# Mutating a minibinder against CheW

Target, the bacterial chemotaxis protein CheW: MQTAEAKQQERHIVVFRLNGTLFALDIRNVQEIVQQSDIVQVPGAPLFILGIVNLRGRIMAVVDTKRLLGIGATPADKALVMVTQLGEHLVGFTVDAVEQVARITPDMVEPIGDLVTPEEARRLEGVLKLDGRLVLLLDATRLIDEETVVAAMAS

Starting minibinder, 64 residues: MPEPFKFDSEESRKYFNAMKDVYTIYQILGEKGKKVVKKFGYTKEEIEKLIKDGEAYFAWKAKQ

The predicted pose of the binder on its target:
Amino acid sequence: MQTAEAKQQERHIVVFRLNGTLFALDIRNVQEIVQQSDIVQVPGAPLFILGIVNLRGRIMAVVDTKRLLGIGATPADKALVMVTQLGEHLVGFTVDAVEQVARITPDMVEPIGDLVTPEEARRLEGVLKLDGRLVLLLDATRLIDEETVVAAMAS
Amino acid sequence: MPEPFKFDSEESRKYFNAMKDVYTIYQILGEKGKKVVKKFGYTKEEIEKLIKDGEAYFAWKAKQ
């Protein structure tokens, strides 16, 4: 009973750094982690869109995660990128480093929905504590809307 | 505030990490982030000090 329930309740998260603080995405949303260079700027795109790259025949929008979250900016010429998929589209999120993959259970996550407006909670599933540090668990499906990705890809 | 913590002190390192964590939550969630942080055992006074120190640290780091 406990083994089956624990397996169904367990999640794995990819923990990464931005400016020395810890964030995470559910591993099911992360296809791979790659270094990217030669990012092609998209005129008229929001500032948090660094540009686009050709990743082995597929076009991927590269998002500056620091700008998206309002905590700084990532240099545009070379970036470590977590590759995700939003609908039919690849979306890469820049990170400073990948720290670990951690196993978590739902009770470890402090939800924020009751404490903030839906707009404020849009990108953040909750906060958890891991090895004495707070980790901000992001919702990969809510970090950027598909319309913004489609517009960047159509250029 | 310049880099106030020495890496050879566990208490200084813990304070520095708490400062970064609390400040970043505040940057993202604003004043409501303080309520989130309180659930992890920080007092109002600790949170305000950590945010103030975090503002100074990241402003300094941005100039480096």

The site on CheW centred on hydrophobic strand residues, including Phe23, Val127, Leu134 and Leu136, bordered by loops and by the charged Glu110, Glu120 and Arg133. The binder met it with its first two helices.

All structures and binding effects described here were computed, not measured. Each variant was made from, and compared with, the best design up to that point, called the template.

## V36I + F40P

With V36I + F40P introduced, predicted affinity fell sharply, and the complex could not be modelled reliably. In the template's second helix, Val36 had touched CheW's Ile112, Leu115 and Val127, while Phe40 lay against Glu110, Val127, Leu128, Lys129 and Leu134. Proline removes that ring and may distort the helix, but the mutations' effects could not be separated.

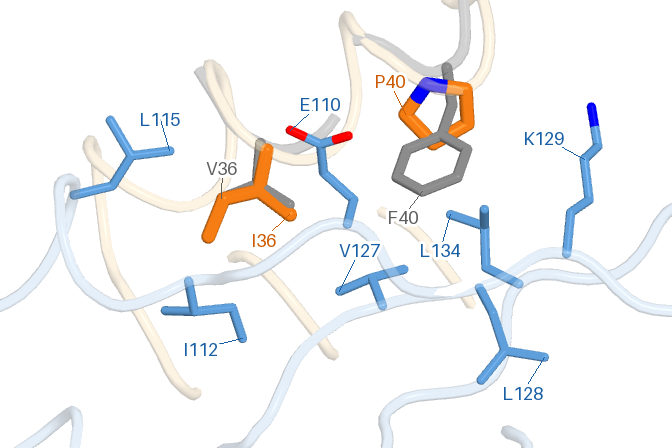
V36I + F40P near CheW's Ile112, Val127 and Leu134, with old side chains gray, new ones orange and target residues blue. These views use one predicted model apiece and draw its polar contacts as dashes; the discussion ignores those that don't recur across predictions.

## N17Q

Of the template and the N17Q variant, the template was the better predicted binder. Like asparagine, the longer glutamine in helix 1 touched CheW's Arg133, and it added a hydrogen bond to the Gly20 backbone. However, the binder's Asp21 lost its hold on CheW's Leu134, so the extra length may have shifted the helix unfavorably.

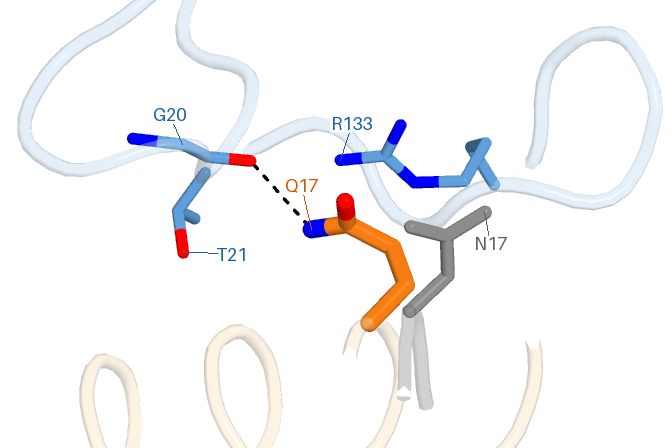
N17Q beside CheW's Gly20, Thr21 and Arg133.

## T24D

The T24D variant's predicted binding fell short of the template's. Threonine in helix 1 had rested against CheW's Thr21 and Phe23. Aspartate hydrogen-bonded to Thr21 but left Phe23, and the binder's Gln27 and Ile28 lost CheW's Ile71. A carboxylate probably suited this hydrophobic edge less well than threonine's methyl group.

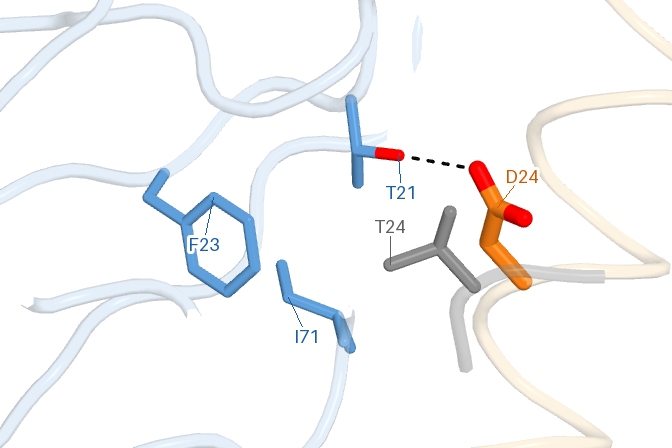
T24D with CheW's Thr21, Phe23 and Ile71.

## I28V

The I28V variant kept about the same predicted affinity. Isoleucine in helix 1 had reached CheW's Phe23 and Ile71. The shorter valine instead met Leu136, which the binder's Ile25 gave up. One set of hydrophobic contacts apparently substituted for another, and Ile28 was retained.

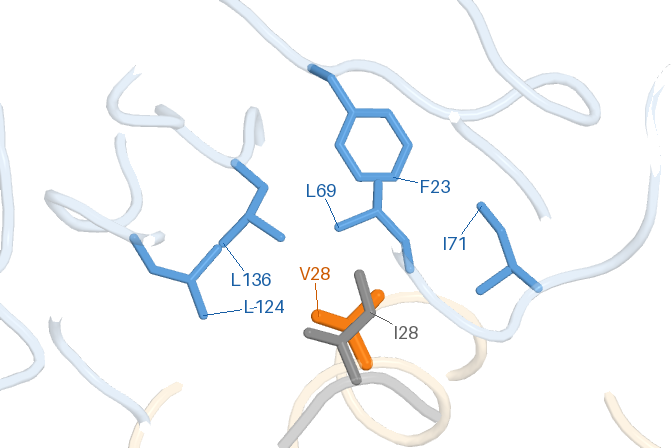
I28V among CheW's Phe23, Ile71 and Leu136.

## D21Y + K35I

With D21Y + K35I, predicted affinity dropped steeply, and no dependable binding arrangement emerged. Asp21 in helix 1 had formed a salt bridge with CheW's Arg133 and a hydrogen bond to the Leu134 backbone, while Lys35 in helix 2 lay against Leu115. Tyrosine may have been too bulky, although the isoleucine could also have been responsible.

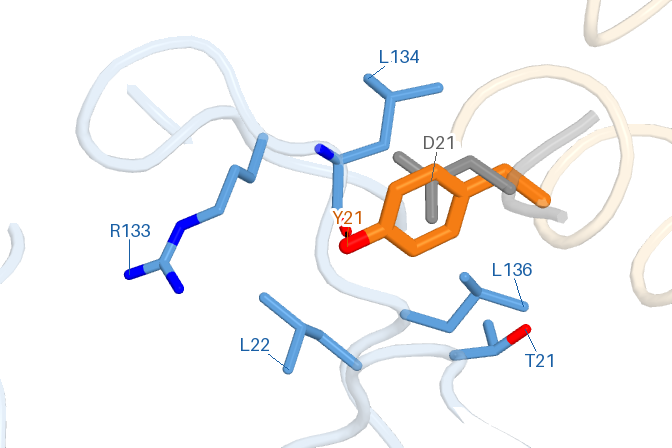
D21Y near CheW's Thr21, Arg133 and Leu134.

## D21G

With D21G in place, the binder roughly matched the template in predicted binding. Glycine gave up the salt bridge and hydrogen bond, only grazing CheW's Thr21 and Leu134, while the binder's Ile25 moved from Leu134 to Val127. Aspartate's polar bonds may have done little more than repay the cost of shedding water. The template kept Asp21.

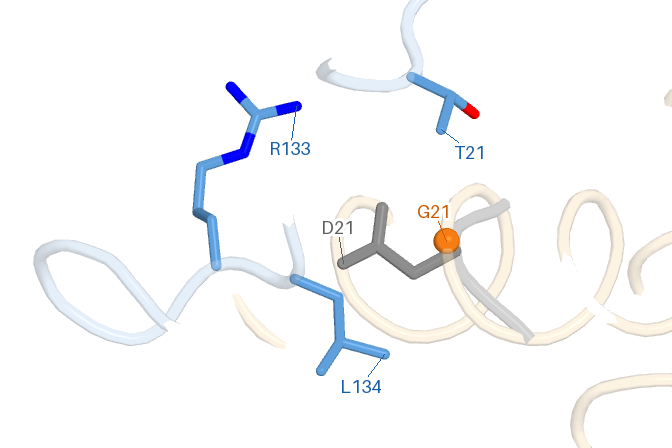
D21G with CheW's Thr21, Arg133 and Leu134.

## K20Q

With K20Q introduced, predicted affinity rose. Lysine in helix 1 had placed a positive charge near CheW's Arg133. Glutamine kept the contact with Gly20, hydrogen-bonded to the Asn19 backbone and bonded to Thr21 through its own backbone. Relief of repulsion and the new bonds probably both helped. This variant became the template.

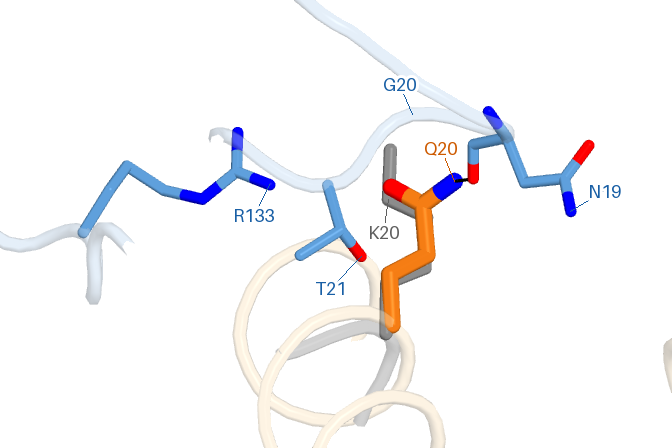
K20Q beside CheW's Asn19, Gly20, Thr21 and Arg133.

## K39V

Between the template and the K39V variant, the prediction favored the template. Valine in helix 2 still touched CheW's Glu110 but could not replace lysine's salt bridge to it, and the binder's Leu29 lost Ile112. The charge pair appeared to matter here, although valine's weak preference for helices may also have contributed.

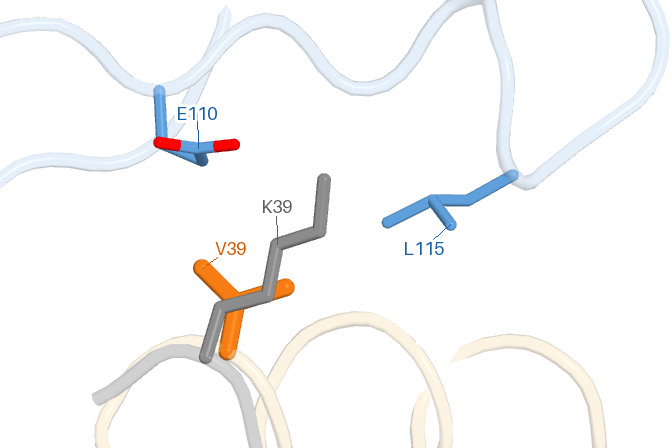
K39V near CheW's Glu110 and Leu115.

## Q20F

The Q20F variant was predicted to bind less well than the template. Phenylalanine preserved the contact with CheW's Gly20 and the backbone-mediated bond to Thr21, but lost the hydrogen bond to Asn19. Being uncharged was apparently not the whole of glutamine's advantage, as this loop also seemed to favor a polar partner.

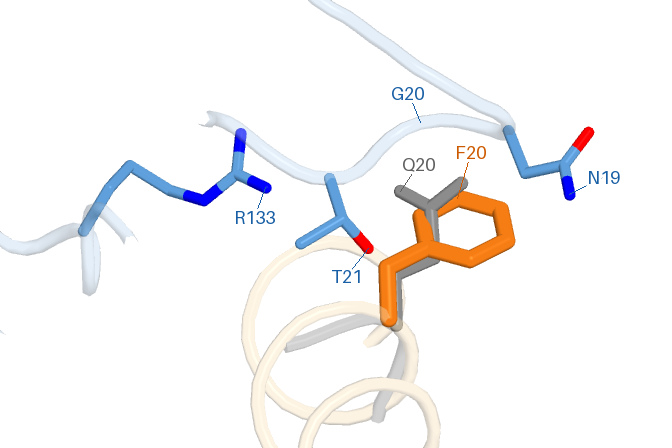
Q20F beside CheW's Asn19, Gly20, Thr21 and Arg133.

## F58Y

The F58Y variant showed essentially unchanged predicted affinity. From the binder's third helix, either ring only brushed CheW's Asn19, and the added hydroxyl found no partner on the target. The template stayed as it was.

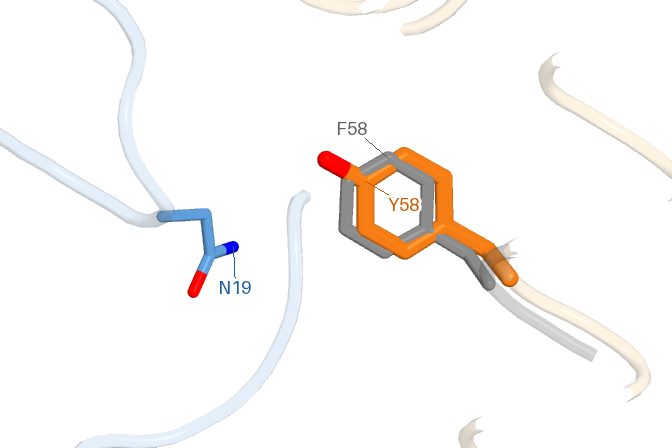
F58Y near CheW's Asn19.

## F40Y

With F40Y, predicted affinity declined. Tyrosine hydrogen-bonded to the backbone of CheW's Val127 but lost phenylalanine's contacts with Glu110 and Leu128. The binder's Asp21 and Ile25 also came away from Leu134. Accommodating the hydroxyl seemingly cost more in packing than its bond returned.

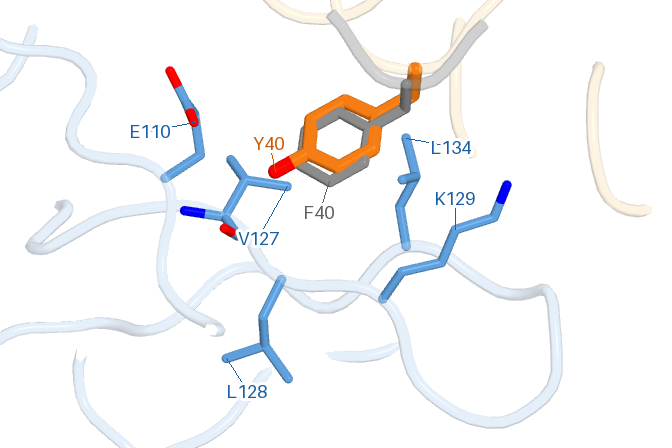
F40Y with CheW's Glu110, Val127, Leu128, Lys129 and Leu134.

## F40L

With F40L in place, the binder trailed the template in predicted binding. Leucine kept CheW's Glu110, Val127 and Leu134 but did not reach Leu128 or Lys129, and the binder's Val36 lost Val127. Together with F40Y, this suggested that the surface suited a broad ring without a polar tip.

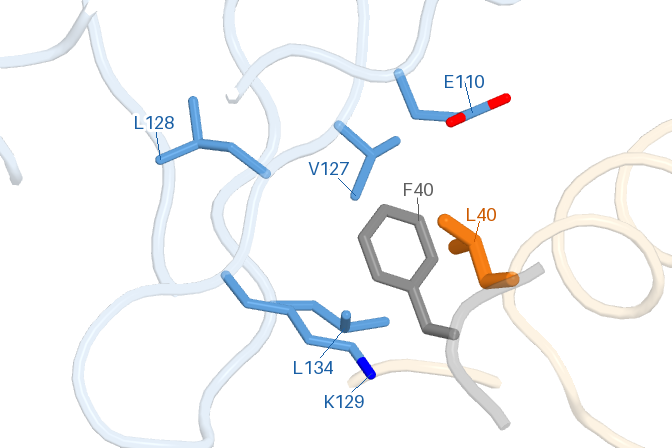
F40L with CheW's Glu110, Val127, Leu128, Lys129 and Leu134.

## F58V

With F58V introduced, predicted affinity held steady. Valine lost even the faint contact with CheW's Asn19, suggesting that the ring contributed little to the interface. Phe58 remained in the template.

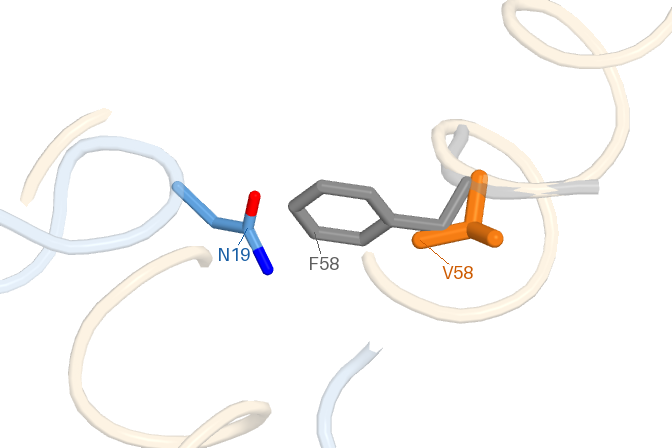
F58V near CheW's Asn19.

## Q27K

Of the template and the Q27K variant, neither was clearly the better predicted binder. Glutamine in helix 1 had leaned on CheW's Ile71, whereas lysine only skimmed Gly70 and Ile71 and formed no salt bridge. This position appeared to be peripheral, and Gln27 was kept.

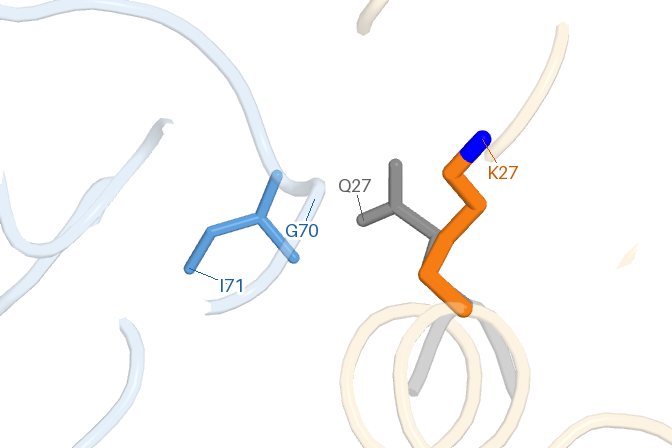
Q27K beside CheW's Gly70 and Ile71.

## V36M

The V36M variant's predicted binding surpassed the template's. Methionine kept valine's contacts with CheW's Ile112 and Val127 and extended to Glu110. Its longer, flexible side chain probably filled the space between loop and strand more fully, and it also suits a helix better than valine. This variant became the template.

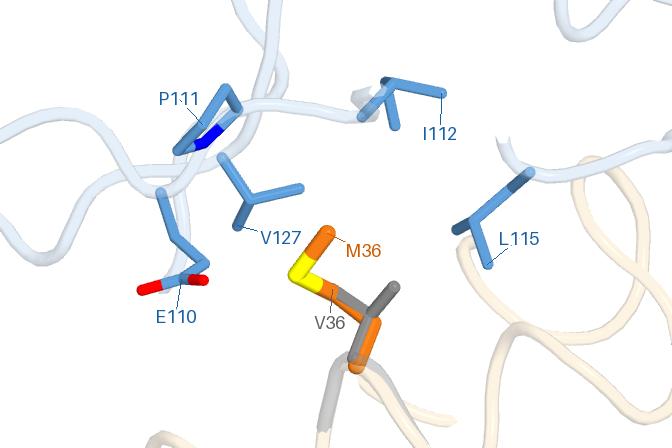
V36M among CheW's Glu110, Ile112, Leu115 and Val127.

## I25P + F58Y

The I25P + F58Y variant gained predicted affinity and became the template. Proline in helix 1 kept isoleucine's contact with CheW's Leu136 but lost Leu134, while Tyr58 grazed Asn19 and Gly20. Elsewhere, the binder's Gln20 gained a hydrogen bond to CheW's Thr21, and its Lys32 a salt bridge to Glu120.

Proline usually disturbs a helix and may have adjusted how this one sat. F58Y alone had been neutral on an earlier template, but I25P was never tested alone, so the gain belonged to the pair.

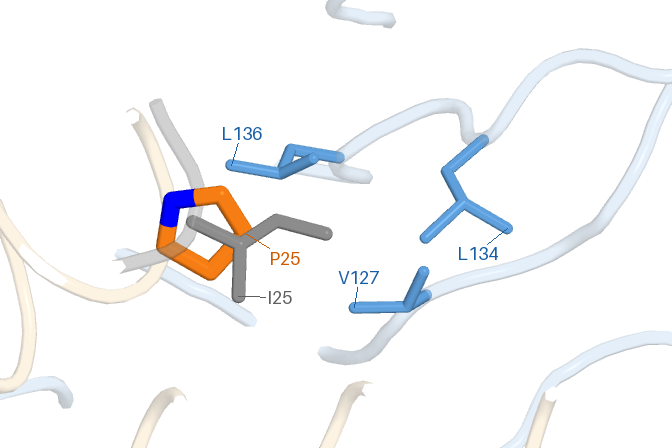
I25P near CheW's Val127, Leu134 and Leu136.

## The final design

The best design carried K20Q, I25P, V36M and F58Y. It was predicted to bind far better than the starting design, with a confidently modelled interface.

Final sequence: MPEPFKFDSEESRKYFNAMQDVYTPYQILGEKGKKMVKKFGYTKEEIEKLIKDGEAYYAWKAKQ

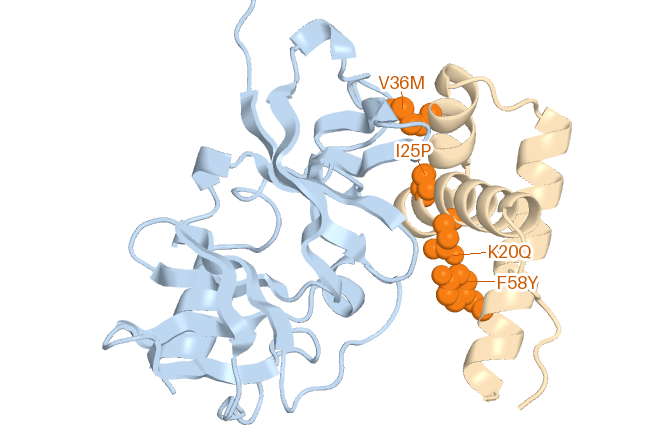
The final complex, with CheW pale blue, the binder pale orange and the mutated side chains as orange spheres.

## What CheW wants from a binder

The predictions favored hydrophobic packing from both interface helices. In helix 2, Phe40 covered CheW's strands better than tyrosine or leucine, and a long, flexible Met36 filled the space by Ile112 and Val127. In helix 1, Thr24 and an aliphatic residue at 28 covered the region around Phe23, while Pro25, introduced with Tyr58, met Leu136.

At the rim, the predictions favored a neutral hydrogen-bonding glutamine at binder position 20, the shorter Asn17 against CheW's Arg133, and Lys39 opposite Glu110. Positions 27 and 58 tolerated the changes tried, and the binder's Asp21 could be reduced to glycine.

The changes to avoid, by these predictions, were a positive charge or an aromatic ring at 20, a longer amide at 17, a carboxylate at 24, loss of the lysine at 39, and the pairs V36I + F40P and D21Y + K35I. A new hydrogen bond was generally a poor trade when it displaced existing packing.